Tuning a nanobody against an SRPBCC family protein

This site, on an SRPBCC family protein from Actinomycetota, asks a binder to handle two kinds of chemistry at once. A strand and its adjoining loop mix acidic and basic side chains with exposed backbone groups, while nearby helices place hydrophobic residues beside further charges. All structures and binding effects described here are computed predictions, and none has been measured.

Target sequence: MLRRMDLTKYQHRDSVTVNAAPEAVYAVVADVTRIGELSPVCKRAQWTDDDHTRFTGDNETPERQWTTHCRVDVAEPGKEFAFINCGMDGTHELVRWSYTFAPAGDGTEVTEHWQVLPGYVEYVSGLAPGMDIEELLDGTVPRTKEGIAETLGNLKAVAES

Starting nanobody: EVQLQESGGGLVQAGGSLRLSCAASGSLLDSYLMGWYRQAPGKQREVVAVIFVLDVTAYVDSVKGRFTISRDNAKNTVYLQMNSLKPEDTAVYYCNVADQNNPRKREWGKGTLVTVSS

Numbering is sequential along each chain and follows no antibody scheme. Each candidate applies its swaps to the running best nanobody.

Candidate 1. S31->A changes a CDR1 serine that makes a backbone hydrogen bond to target R64. Predicted affinity is about the same, so the starting design stays. Alanine only grazes R64, and binder Y32 loses its backbone bond to that residue, which suggests that these bonds contribute little here.

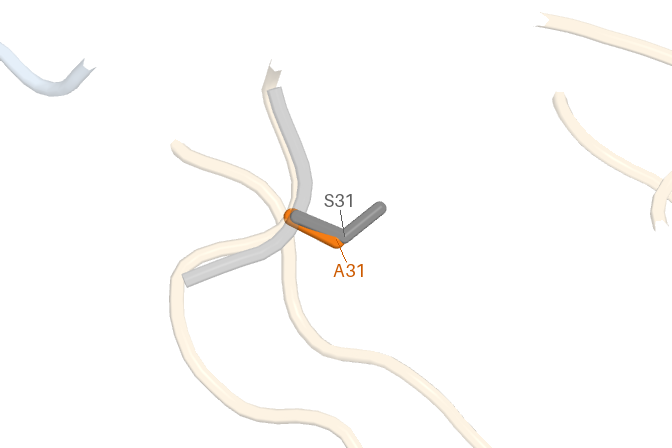
S31->A with the old side chain gray and the new one orange; target residues, blue in close-ups, are too distant to be drawn here. Here and below, any dashes link polar atoms that lie close in one sampled model; the text goes by what most predictions agree on, which may be fewer bonds.

Candidate 2. L29->R replaces a CDR1 leucine that lies against target E63, R64 and Q65 and pairs its backbone with that of Q65. Computed binding goes up, making this the running best. Arginine keeps the pairing and adds a hydrogen bond to the backbone of target P62. A long hydrogen bond donor probably suits this polar loop better than leucine does.

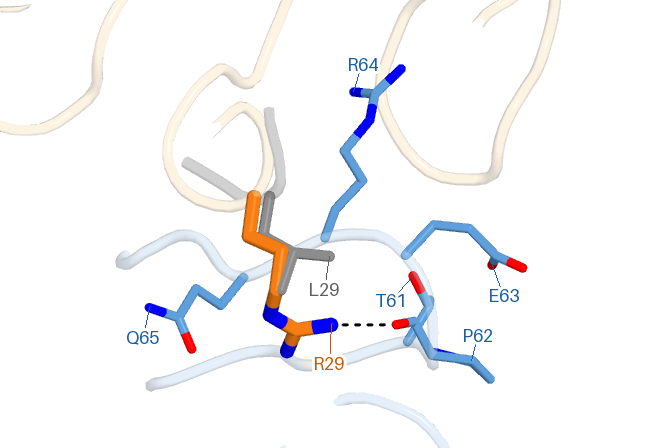
L29->R beside target T61 through Q65.

Candidate 3. L54->N alters a CDR2 leucine that rests on target W66 and makes a backbone hydrogen bond to target R143. The design is predicted to bind far worse, and leucine stays. No reliable binding pose emerges, so the new contacts are unknown. Plausibly, a small polar amide cannot replace a hydrophobic cover for the tryptophan ring.

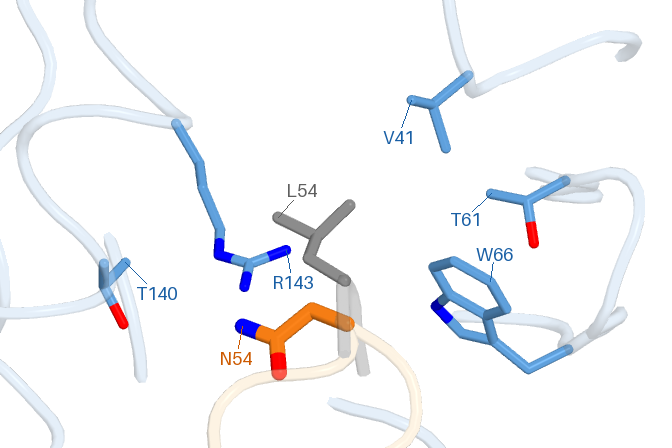
L54->N with target residues including W66, T140 and R143.

Candidate 4. D55->N + Y59->H changes two CDR2 residues. The aspartate forms a salt bridge with target R64 but sits near the like charge of target E63, and the tyrosine makes a backbone hydrogen bond to target E135. Predicted affinity increases, and both swaps are carried forward. Asparagine makes only glancing contacts, while histidine keeps the backbone bond and adds a second hydrogen bond to E135. Either reduced repulsion or the extra bond could be responsible.

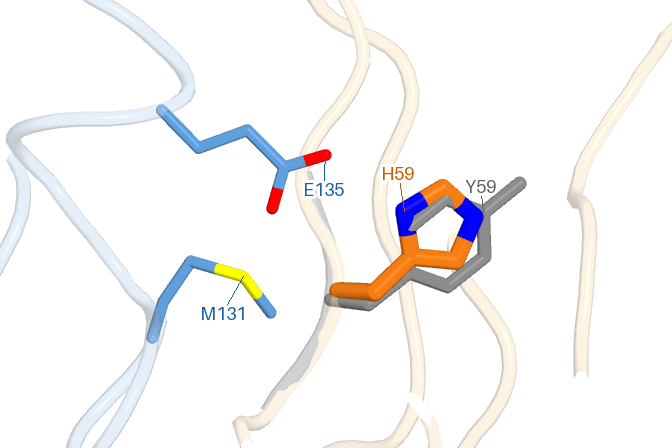
Y59->H with target M131 and E135.

Candidate 5. Q100->S shortens a CDR3 glutamine that bonds to the backbone of target Q65 and T67 and leans on target W66 and M88. Computed binding holds steady, and the swap is not kept. Serine retains the Q65 bond and the W66 contact. New packing by binder V53 and P103 may offset what is lost.

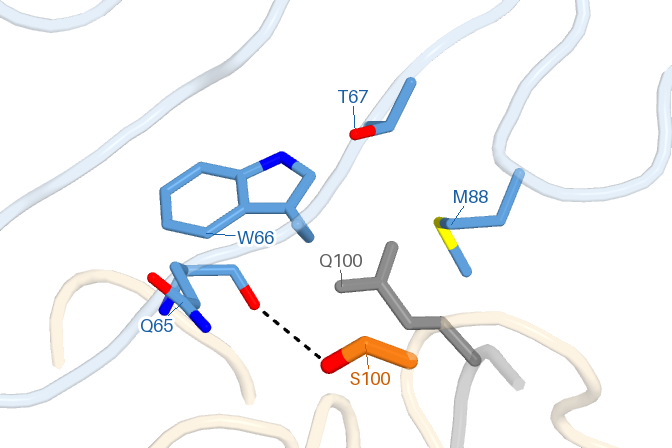
Q100->S with target Q65, W66, T67 and M88.

Candidate 6. D30->E lengthens a CDR1 aspartate that hydrogen bonds to target Q65. Predicted affinity decreases, so aspartate remains. Glutamate still reaches Q65, but binder Q100 and Y37 lose their bonds to the backbone of target Q65 and L127, respectively. The extra methylene may shift how the nanobody sits.

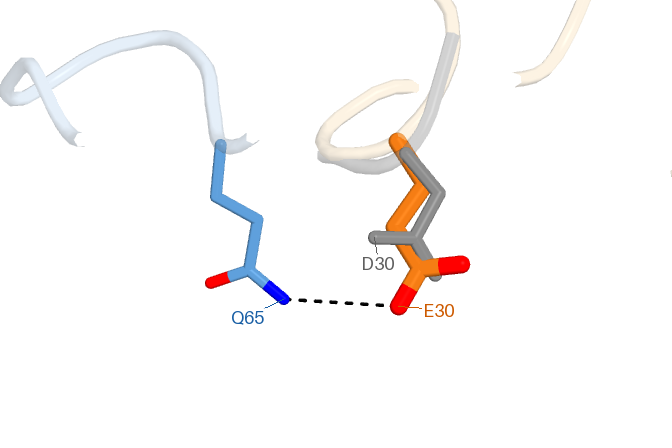
D30->E next to target Q65.

Candidate 7. Q100->R puts a long, charged side chain in place of the glutamine that spans target Q65, W66, T67 and M88. This version is predicted to bind worse and is dropped. Arginine merely brushes Q65 and M88. Since serine is tolerated, the likely problem is that arginine fits poorly and keeps neither a bond to the strand nor the W66 contact.

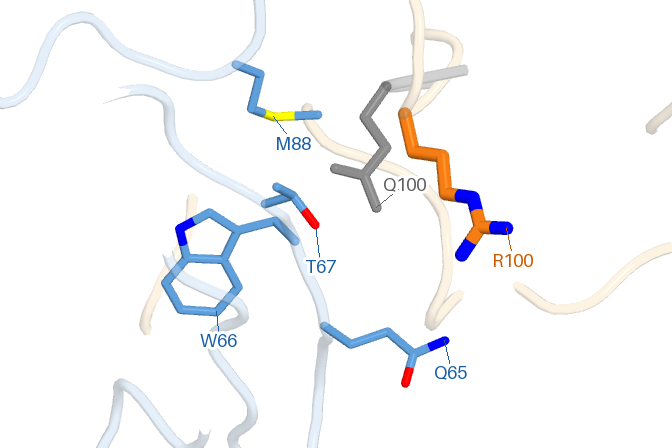
Q100->R with target Q65, W66, T67 and M88.

Candidate 8. F52->M exchanges a CDR2 ring that sits against target V124 and L136 for a flexible chain. Computed binding goes down, leaving the running best unchanged. Methionine keeps both contacts and gains a backbone bond to target R64, but binder Q100 loses both its bonds to the target strand. The rigid ring may help hold the neighbouring loops in position.

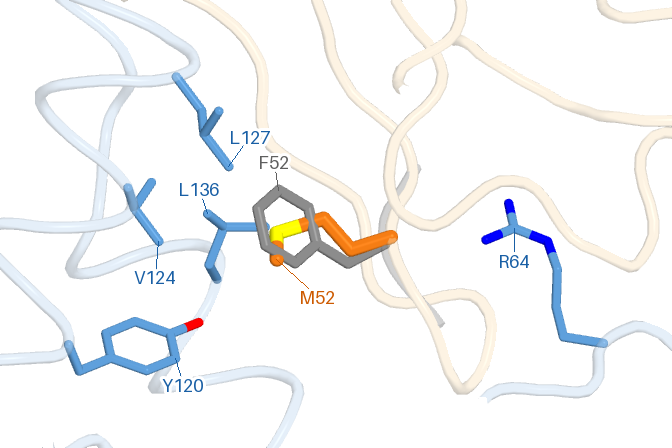
F52->M among target R64, Y120, V124, L127 and L136.

Candidate 9. N101->Y changes a CDR3 asparagine that has no lasting contact with the target. Predicted affinity increases, and this becomes the running best. Tyrosine has no lasting contact either. Elsewhere, binder L28 and V53 gain contacts with target R64, binder Y32 meets target L127, and binder K64 loses its salt bridge to target E135. An effect on loop shape is possible, but the contacts do not establish the cause.

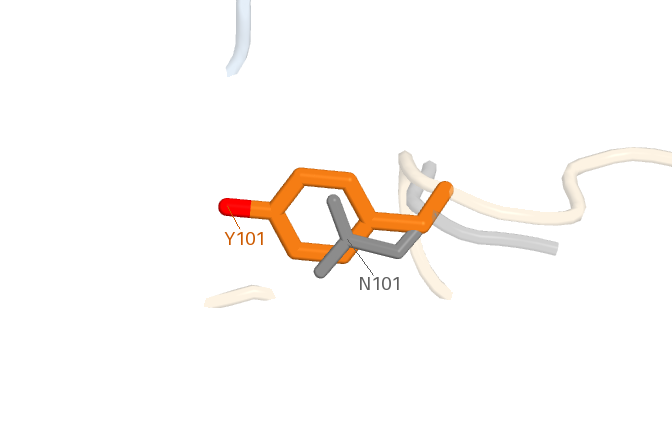
N101->Y, with no target residue near enough to draw.

Candidate 10. V53->I + V56->I enlarges two CDR2 valines, the first touching target R64 and W66 and the second target L136. The pair is predicted to bind worse and is set aside. Binder I53 keeps the same partners and I56 also reaches target G139 and T140, but binder R29 loses a salt bridge it has been making with target E60. Added bulk may displace CDR1, though this pair alone cannot show which swap matters.

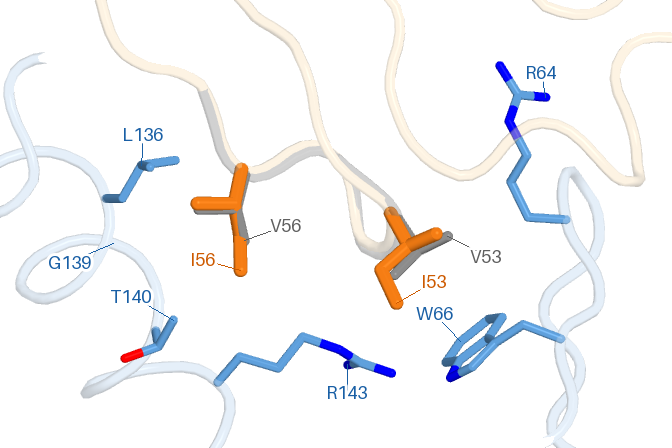
V53->I + V56->I with target R64, W66, L136, G139, T140 and R143.

Candidate 11. F52->D + V53->I changes the phenylalanine lying on target L136 and the valine against target R64 and W66. Computed binding goes down sharply, and neither swap is kept. Aspartate hardly reaches L136, isoleucine keeps the valine's partners, and binder R29 loses its links to target E60, T61 and P62. A charge on a hydrophobic patch is probably costly, although its effect is not isolated.

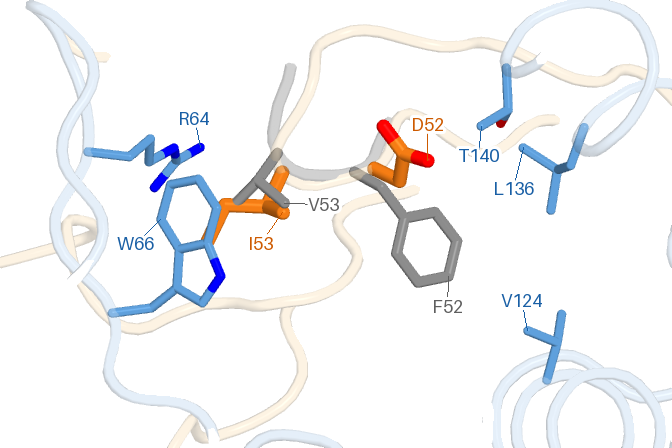
F52->D + V53->I with target R64, W66, V124, L136 and T140.

Candidate 12. H59->Y restores the original tyrosine where histidine makes two hydrogen bonds to target E135. Predicted affinity decreases greatly, so histidine stays. Tyrosine keeps only the backbone bond, and several CDR1 contacts rearrange. This single swap shows that histidine matters in the running best, probably through its additional bond.

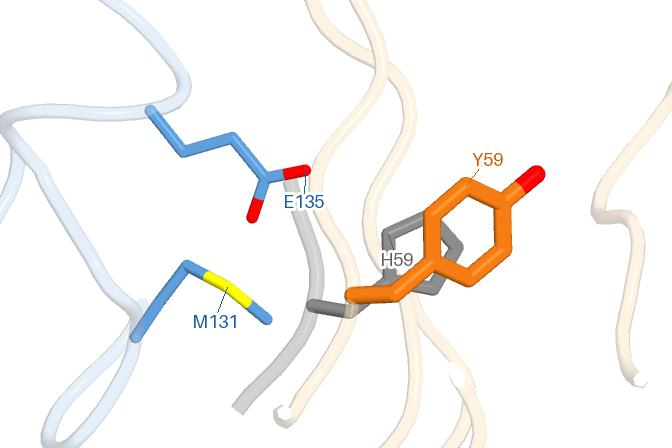
H59->Y with target M131 and E135.

Candidate 13. N102->T replaces a CDR3 asparagine with no persistent target partner. Computed binding is essentially unchanged, as is the running best. Threonine also finds no steady partner, which fits a position with little role at the interface.

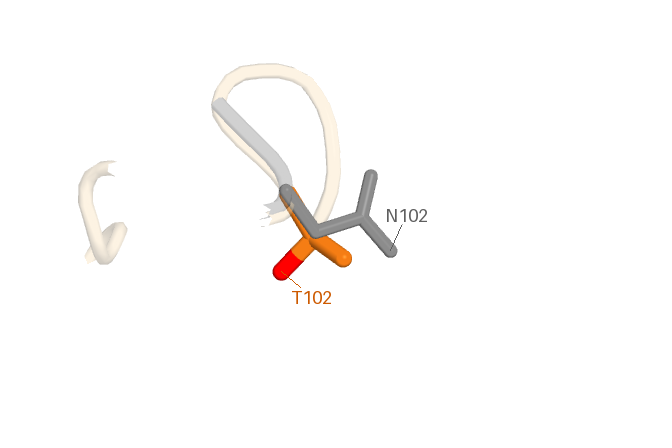
N102->T, with no target residue within drawing range.

Candidate 14. V56->I, this time alone, enlarges the valine on target L136. It is predicted to bind about equally well, and valine is retained. Isoleucine adds contacts with target T140 and R143 to no evident benefit. The loss in candidate 10 therefore probably comes from V53->I or from the combination.

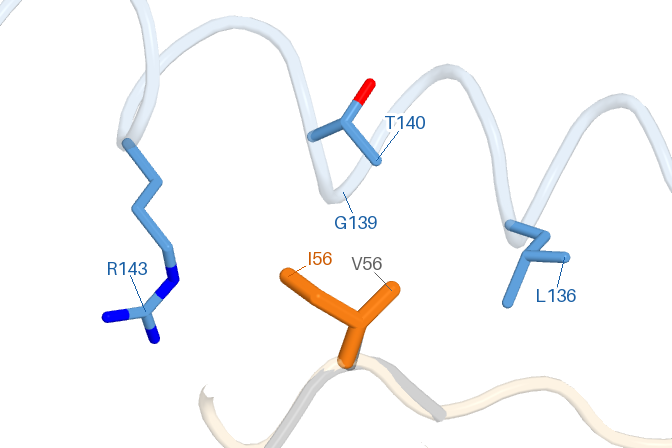
V56->I with target L136, G139, T140 and R143.

Candidate 15. D30->T + V56->I changes the aspartate bonded to target Q65 along with the valine on target L136. Predicted affinity decreases steeply, and the pair is discarded. Isoleucine again widens its contacts, but threonine loses the Q65 bond, and binder Q100 loses its hold on target Q65 and W66. Because V56->I alone is neutral, D30->T is the likely cause.

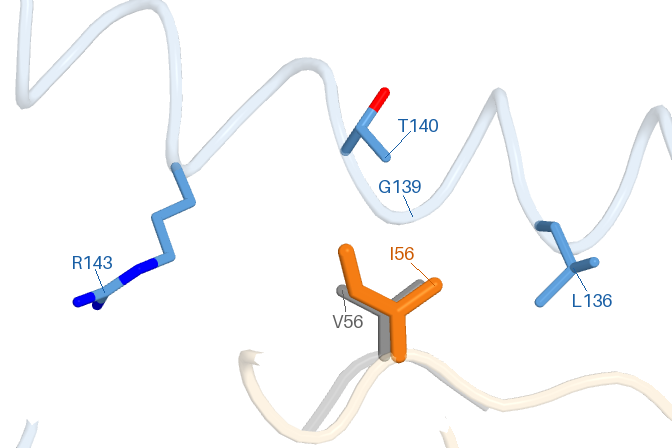
V56->I beside target L136, G139, T140 and R143.

The overall best is candidate 9, carrying L29->R + D55->N + Y59->H + N101->Y. It is predicted to bind far better than the start, and its interface is modelled with confidence.

Final sequence: EVQLQESGGGLVQAGGSLRLSCAASGSLRDSYLMGWYRQAPGKQREVVAVIFVLNVTAHVDSVKGRFTISRDNAKNTVYLQMNSLKPEDTAVYYCNVADQYNPRKREWGKGTLVTVSS

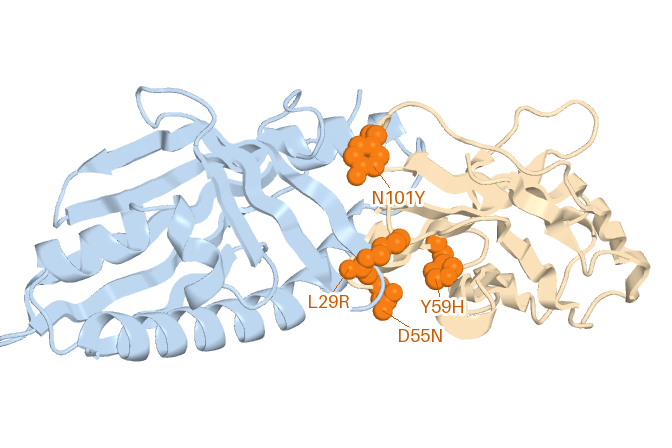
The final complex, with the target pale blue, the binder pale orange and side chains that differ from the start as orange spheres.

Along the target's strand and loop, the predictions favor polar side chains with suitable reach: arginine at binder position 29 for target E60 to P62, aspartate at 30 for target Q65, and glutamine or serine at 100 for the strand backbone. They also favor a hydrophobic CDR2 centre, with binder F52 on target L136, binder V53 and L54 on target W66, and valine or isoleucine at 56. Histidine is preferred at binder position 59, facing target E135. Binder Y101 appears to help indirectly, while N55 is retained without a test of its own. The models argue against a polar replacement at 54, losing the ring at 52, glutamate or threonine at 30, arginine at 100 and, less certainly, extra bulk at 53.